Mutations in a minibinder against a Hyphomicrobiales transmembrane protein

The target is a transmembrane protein from Hyphomicrobiales, or possibly one domain of it.

Target sequence: MTQLEYDNIFEAITGDPIEAADLTLRSDLVNTLVAIFKERGWKNADIGAALDIPQSRVSELVRGKIAVLSVQKLFGYLAVLGYRFKPSLDGNHHVVCRVEEKQKEAA

Starting binder sequence: MSKKEIFEKIAEVAEEIAKEPSEEKIEKMIDLLLQLGGRESFRYVVAFHKLIDKKAPKEELKIILRHFLKNFPEAREAFKGVLPELNN

Structure prediction before any mutation:
Amino acid sequence: MTQLEYDNIFEAITGDPIEAADLTLRSDLVNTLVAIFKERGWKNADIGAALDIPQSRVSELVRGKIAVLSVQKLFGYLAVLGYRFKPSLDGNHHVVCRVEEKQKEAA
Amino acid sequence: MSKKEIFEKIAEVAEEIAKEPSEEKIEKMIDLLLQLGGRESFRYVVAFHKLIDKKAPKEELKIILRHFLKNFPEAREAFKGVLPELNN
Repeated sequence: MTQLEYDNIFEAITGDPIEAADLTLRSDLVNTLVAIFKERGWKNADIGAALDIPQSRVSELVRGKIAVLSVQKLFGYLAVLGYRFKPSLDGNHHVVCRVEEKQKEAA
Repeated sequence: MSKKEIFEKIAEVAEEIAKEPSEEKIEKMIDLLLQLGGRESFRYVVAFHKLIDKKAPKEELKIILRHFLKNFPEAREAFKGVLPELNN
């Protein structure tokens, strides 16, 4: 699969590279959260308990309703689940973002 | 619902949106894309949410669906005879 060239649907449908980057990141973060929920075998009730949010908010999240899901909120959900994002600029001018997984006891 | 049935419903809803866009029809499309699951279908979930915000949705729909059919070639059978201009 071609990555980040012209296969990114958001670059195809928006003329604003900042908007395309925002939509891409929100899409990736929601997908990552949903994948985590699936790997853990969580149902919507489990998700709501883990994130401390009502079922209506869980439904919006798992349905990818990005109009109400900011990047900041999505990073917050990941942080609650124990995932920390550490962006930095390395010595070769590569922007890197490490993801630390703080494994908590399985519920 | 089988994957083939999901693609058939996607094609039906795509034609409904192409004829007369509405938030209700776009939400139905999103439901179907969520049923496919996986990283690639989620891309289009988000794209269709963005379509709700557009004022020229028929043009945007065409772009999204052509991208979708490139990524899900097995769905092309369901689009045969339904919006055939999208299979170009």

All complexes described here are computer models, and the binding outcomes are predicted from them rather than measured.

What happens with isoleucine in place of binder Asp31 and valine in place of Phe42? Asp31, on helix 2, forms a salt bridge with target Arg63, while Phe42, on helix 3, rests against target Val30, Asn31 and Gly64.

Prediction: The calculation disfavors the pair. No reliable pose emerges, so lost charge pairing and reduced packing are only possible explanations.

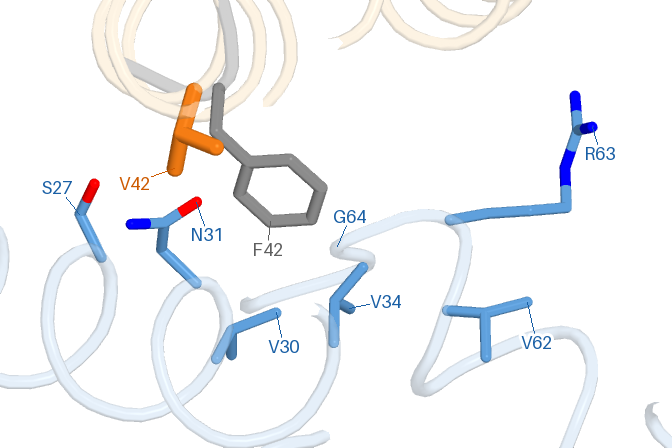
Valine in place of Phe42, overlaid on the earlier pose near target Val30, Asn31 and Gly64, with the old side chain gray, the new one orange and target residues blue. These views use one predicted model apiece and draw its polar contacts as dashes; a bond that most other predictions lack is treated as absent in the text.

What about leucine in place of Phe42, together with alanine in place of Gly38, a loop residue that grazes target Asn31?

Prediction: This variant is predicted to bind worse than the start, and its placement is also uncertain. Both Phe42 variants remove a broad aromatic ring, which may matter, though neither isolates that change.

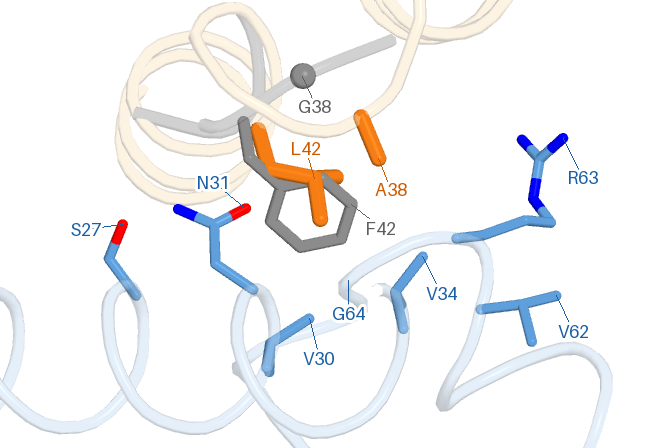
Leucine in place of Phe42 and alanine in place of Gly38, with target Val30, Asn31 and Gly64.

How does helix 2 take glutamine in place of Ile30 and aspartate in place of Leu34? Ile30 only brushes target Arg63, whereas Leu34 packs against it.

Prediction: Predicted binding is essentially unchanged. Asp34 makes no lasting contact, but Gln30 now lies against Arg63 and binder Glu23 pairs with target Lys65, perhaps compensating.

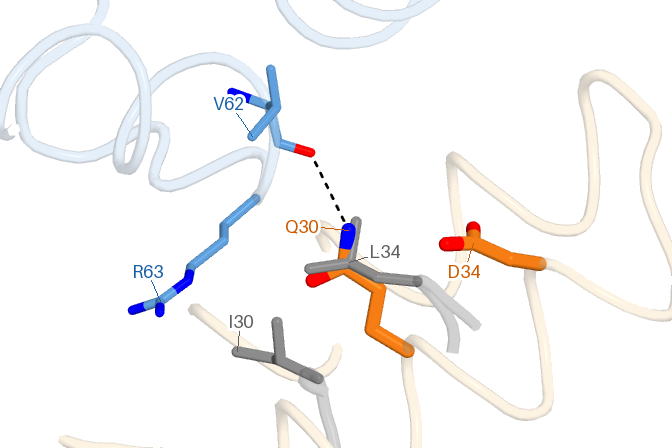
Glutamine in place of Ile30 and aspartate in place of Leu34, with target Val62 and Arg63.

What follows from glutamine in place of Leu34, plus threonine in place of Lys54, a helix 3 residue just reaching target Ile13?

Prediction: The calculation shows no clear preference, and the start remains the running best. Gln34 trades packing on target Arg63 for a hydrogen bond to the target Val62 backbone, plausibly an even exchange. Thr54 has no regular partner.

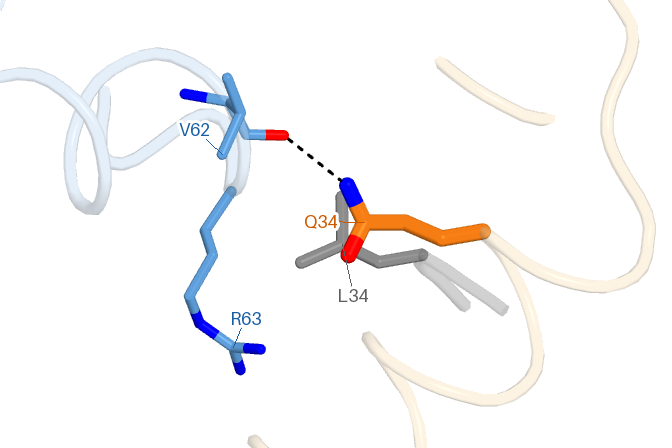
Glutamine in place of Leu34, with target Val62 and Arg63.

What does proline in place of Glu40 do? This helix 3 residue has no consistent contact with the target.

Prediction: The mutation is computed to be neutral. Proline makes no steady contact either, and is probably tolerated because it sits in the helix's first turn.

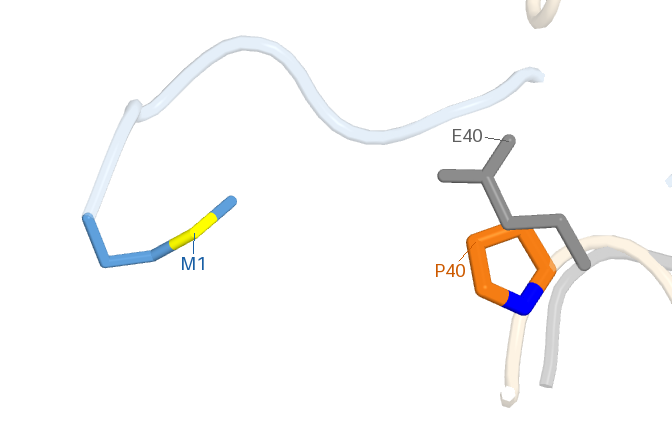
Proline in place of Glu40, with target Met1.

How does the binder fare with asparagine in place of His49 and alanine in place of Leu51, both on helix 3? His49 hydrogen-bonds to the backbone of target Arg63 and Gly64 and packs against Gly64 and Lys65. Leu51 lies outside the interface.

Prediction: Predicted binding is greatly improved, and this variant becomes the running best. Asn49 keeps the backbone bonds and Lys65 packing, Ala51 stays out of contact, and binder Glu27 gains a salt bridge to Lys65. The compact amide may fit this target loop better, but neither mutation can be credited alone.

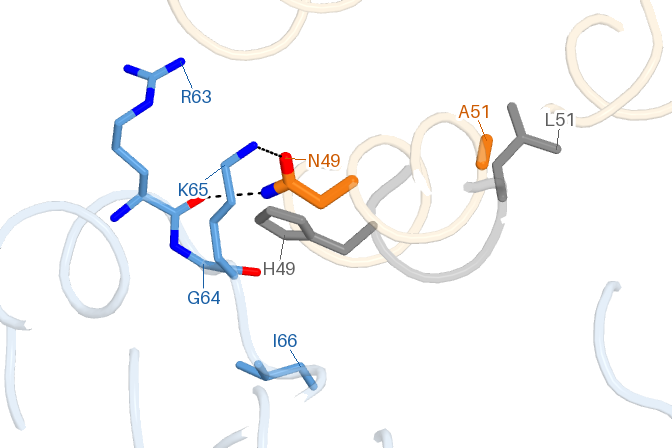
Asparagine in place of His49 and alanine in place of Leu51, with target Arg63 through Ile66.

What comes of tyrosine in place of Leu34 and proline in place of Arg39? Leu34 leans on target Arg63, and Arg39, at the start of helix 3, on target Asp28.

Prediction: The pair is predicted to destabilize the complex severely. Tyr34 merely skims target Val62, Pro39 hardly reaches target Asn31, and binder Glu27 loses a salt bridge to Arg63. Lost packing at either position could be responsible.

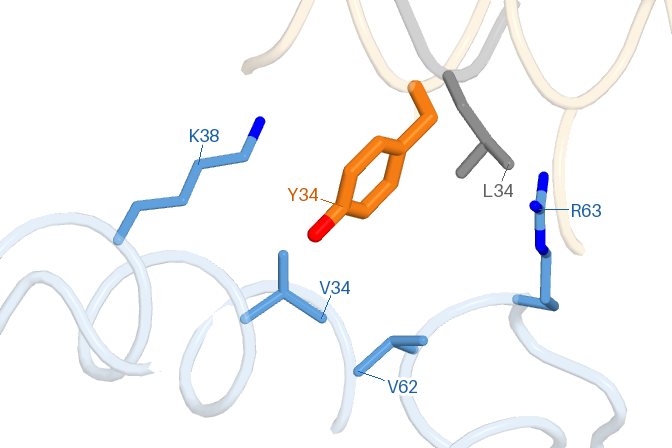
Tyrosine in place of Leu34, with target Val34, Lys38, Val62 and Arg63.

What is the effect of arginine in place of Ala47, which sits on helix 3 in light contact with target Ile9, Phe10 and Ile13?

Prediction: The mutation is computed to be unfavorable. Arg47 finds no stable partner, the binder shifts, and salt bridges from its Glu27 to target Lys65 and its Asp31 to target Arg63 disappear. A long, charged side chain probably cannot fit against this nonpolar patch.

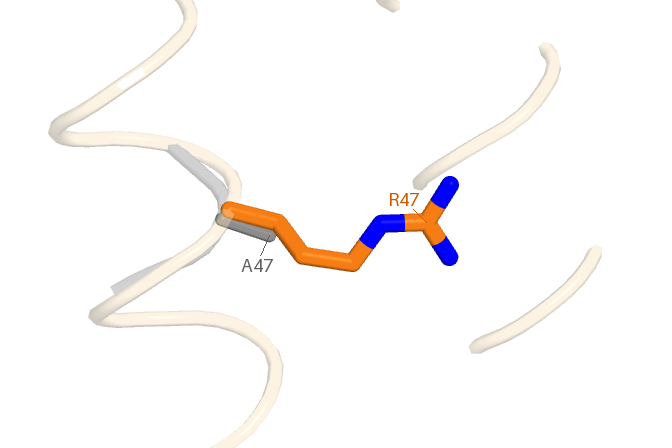
Arginine in place of Ala47, with the old binder overlaid on the new pose.

How does leucine in place of Arg43 compare? The arginine, on helix 3, packs against target Phe10 and forms a salt bridge with target Asp28.

Prediction: Predicted binding is reduced. Leu43 makes only glancing contact with target Ile9, Phe10 and Ser27, suggesting that the position needs more reach or a polar partner for Asp28.

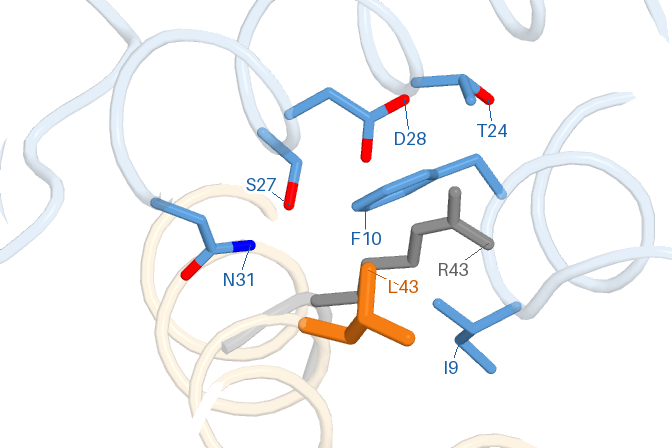
Leucine in place of Arg43, with target Ile9, Phe10, Ser27 and Asp28.

What if helix 3 carries glutamine in place of Val45, which lightly touches target Arg63 and Gly64?

Prediction: The variant is predicted to bind about as well as the running best. Gln45 hydrogen-bonds to the backbone of target Val62 and Arg63, but binder Leu34 loses its packing on Arg63, possibly canceling the gain.

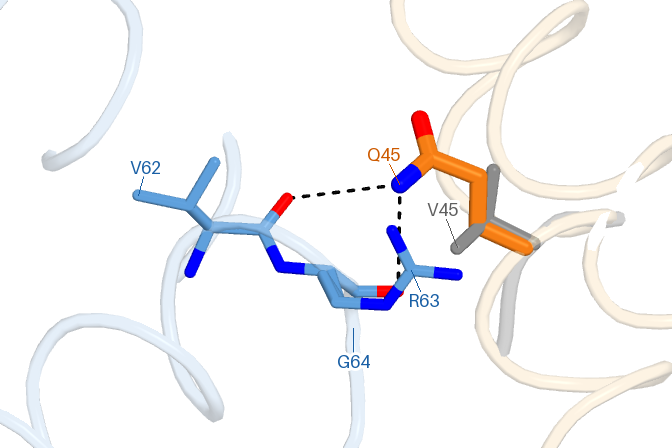
Glutamine in place of Val45, with target Val62, Arg63 and Gly64.

What results from arginine in place of Leu34, the helix 2 residue resting on target Arg63?

Prediction: It is disfavored by the calculation. Arg34 retains that packing and hydrogen-bonds to the target Val62 backbone, but brings a positive charge close to Arg63. Repulsion likely outweighs the new bond.

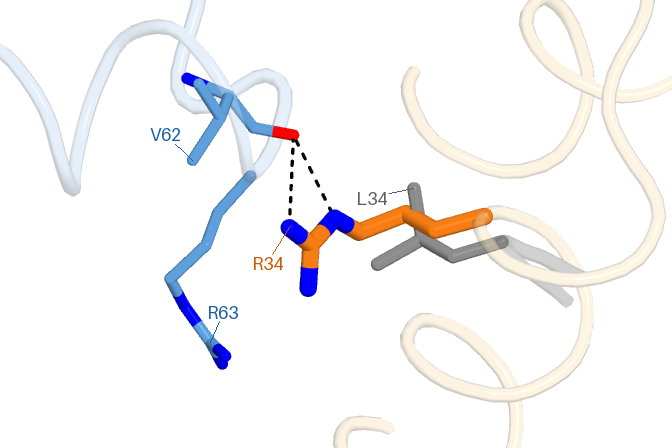
Arginine in place of Leu34, with target Val62 and Arg63.

What about glutamate in place of Lys54, which has no persistent target contact in the running best?

Prediction: This variant is predicted to bind better and becomes the running best. The contacts do not explain why: Glu54 sits near the like-charged target Glu19, and binder Lys50 loses its salt bridge to that residue.

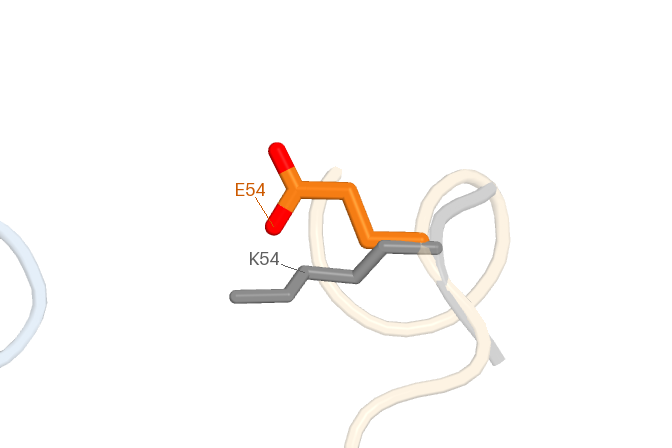
Glutamate in place of Lys54, with no target residue close enough to be drawn.

What happens with asparagine in place of Val46, which nestles against target Phe10, Ser27 and Ile66 from the middle of helix 3?

Prediction: Predicted binding is sharply reduced. Asn46 hydrogen-bonds to Ser27 and the target Gly64 backbone but no longer packs against Phe10, and binder Asn49 loses its own bond to Gly64. The new bonds probably fail to repay the cost of burying a polar amide in a largely nonpolar site.

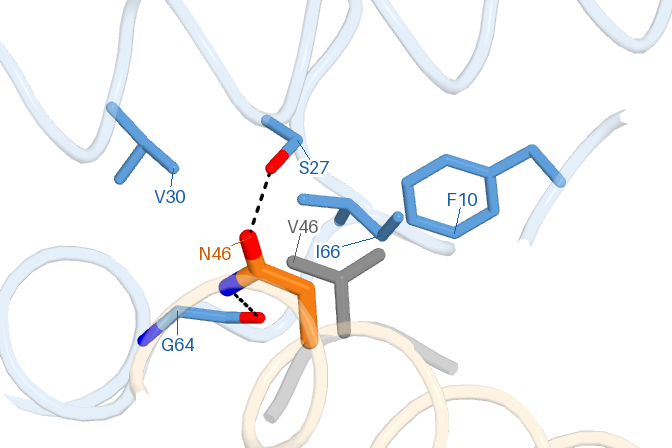
Asparagine in place of Val46, with target Phe10, Ser27, Gly64 and Ile66.

How does the design respond to glutamine in place of Arg39 and phenylalanine in place of Glu60? Arg39 lies against target Asp28, while Glu60, on helix 4, grazes target Ile13.

Prediction: The combination is computed to be unfavorable. Phe60 packs against Ile13, but Gln39 only brushes target Asp28 and Asn31, and binder His67 loses a hydrogen bond to the target Asp7 backbone. Removing a positive charge near Asp28 may contribute, although the mutations cannot be separated.

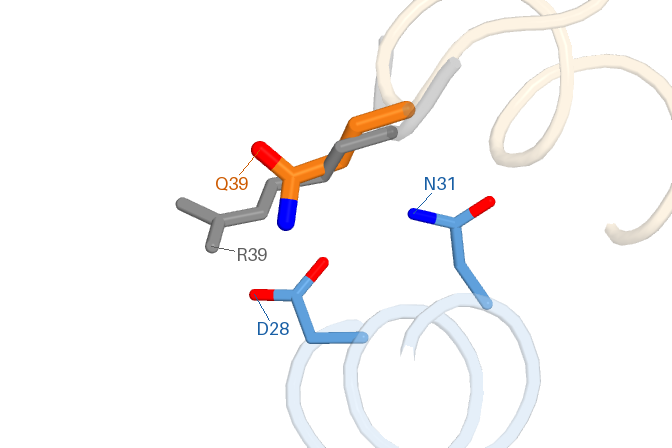
Glutamine in place of Arg39, with target Asp28 and Asn31.

What does tyrosine in place of Arg43 do, given the arginine's contacts with target Phe10 and Asp28?

Prediction: Predicted binding stays about the same. Tyr43 packs against target Phe10, Ser27 and Asp28 and hydrogen-bonds to Asp28. Unlike leucine, it seems to supply both the reach and the polar tip.

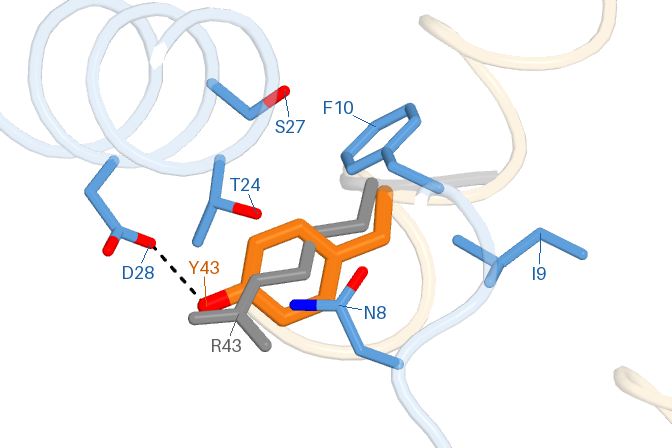
Tyrosine in place of Arg43, with target Phe10, Ser27 and Asp28.

What follows from leucine in place of Tyr44, a helix 3 residue lying against target Ile9?

Prediction: The mutation is predicted to stabilize the complex and is kept. Leu44 preserves the Ile9 contact, and binder Glu60 now packs against target Ile13. The smaller aliphatic side chain may let the surfaces settle closer together.

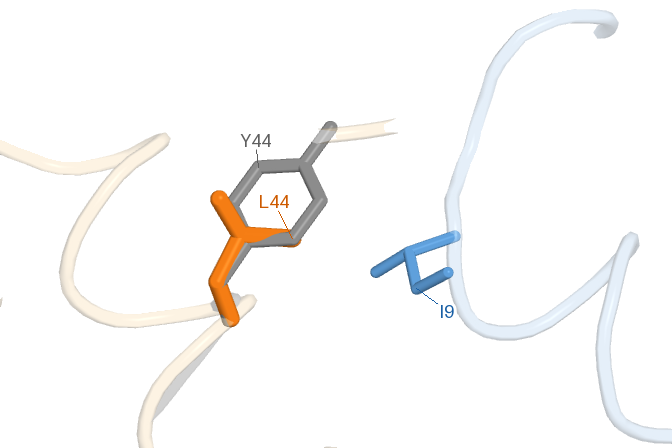
Leucine in place of Tyr44, with target Ile9.

The best design overall carries asparagine in place of His49, alanine in place of Leu51, glutamate in place of Lys54 and leucine in place of Tyr44. Its interface is modeled with confidence, and it is predicted to bind far better than the start.

Final binder sequence: MSKKEIFEKIAEVAEEIAKEPSEEKIEKMIDLLLQLGGRESFRLVVAFNKAIDEKAPKEELKIILRHFLKNFPEAREAFKGVLPELNN

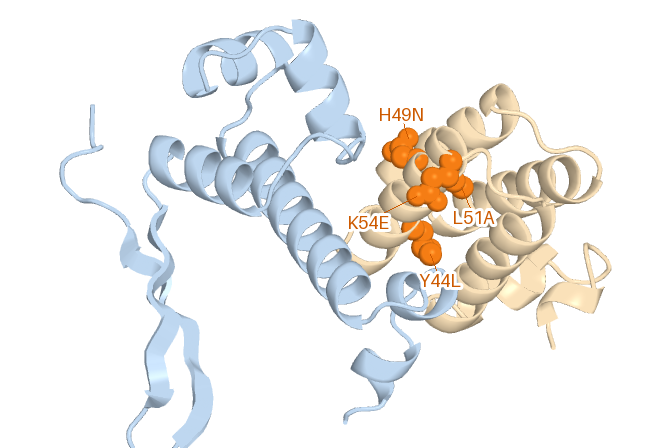
The final complex, with the target pale blue, the binder pale orange and side chains that differ from the start as orange spheres.

The predictions favor a binder whose helix 3 meets target Ile9, Phe10 and Ile66 with compact nonpolar side chains: leucine at 44, valine at 46 and alanine at 47. Phe42 probably belongs with this core, covering target Val30, Asn31 and Gly64. Helix 4 extends the interface through Glu60, Ile64 and His67, which between them contact target Asp7, Ile9 and Ile13.

Around the core, the favored design offers Glu27 and Asp31 to the basic patch at target Arg63 and Lys65, and Arg39 and a long, polar-tipped residue at 43 to target Asp28. Asn49, favored together with Ala51, hydrogen-bonds to the target loop's backbone, while Glu54 is preferred for no evident structural reason. The calculations argue against a polar amide at binder position 46, a bulky charged residue at 47, leucine at 43 and a positive charge at 34, and more tentatively against shrinking Phe42 or replacing Arg39. Extra hydrogen bonds bring no predicted gain here when they come at the expense of packing.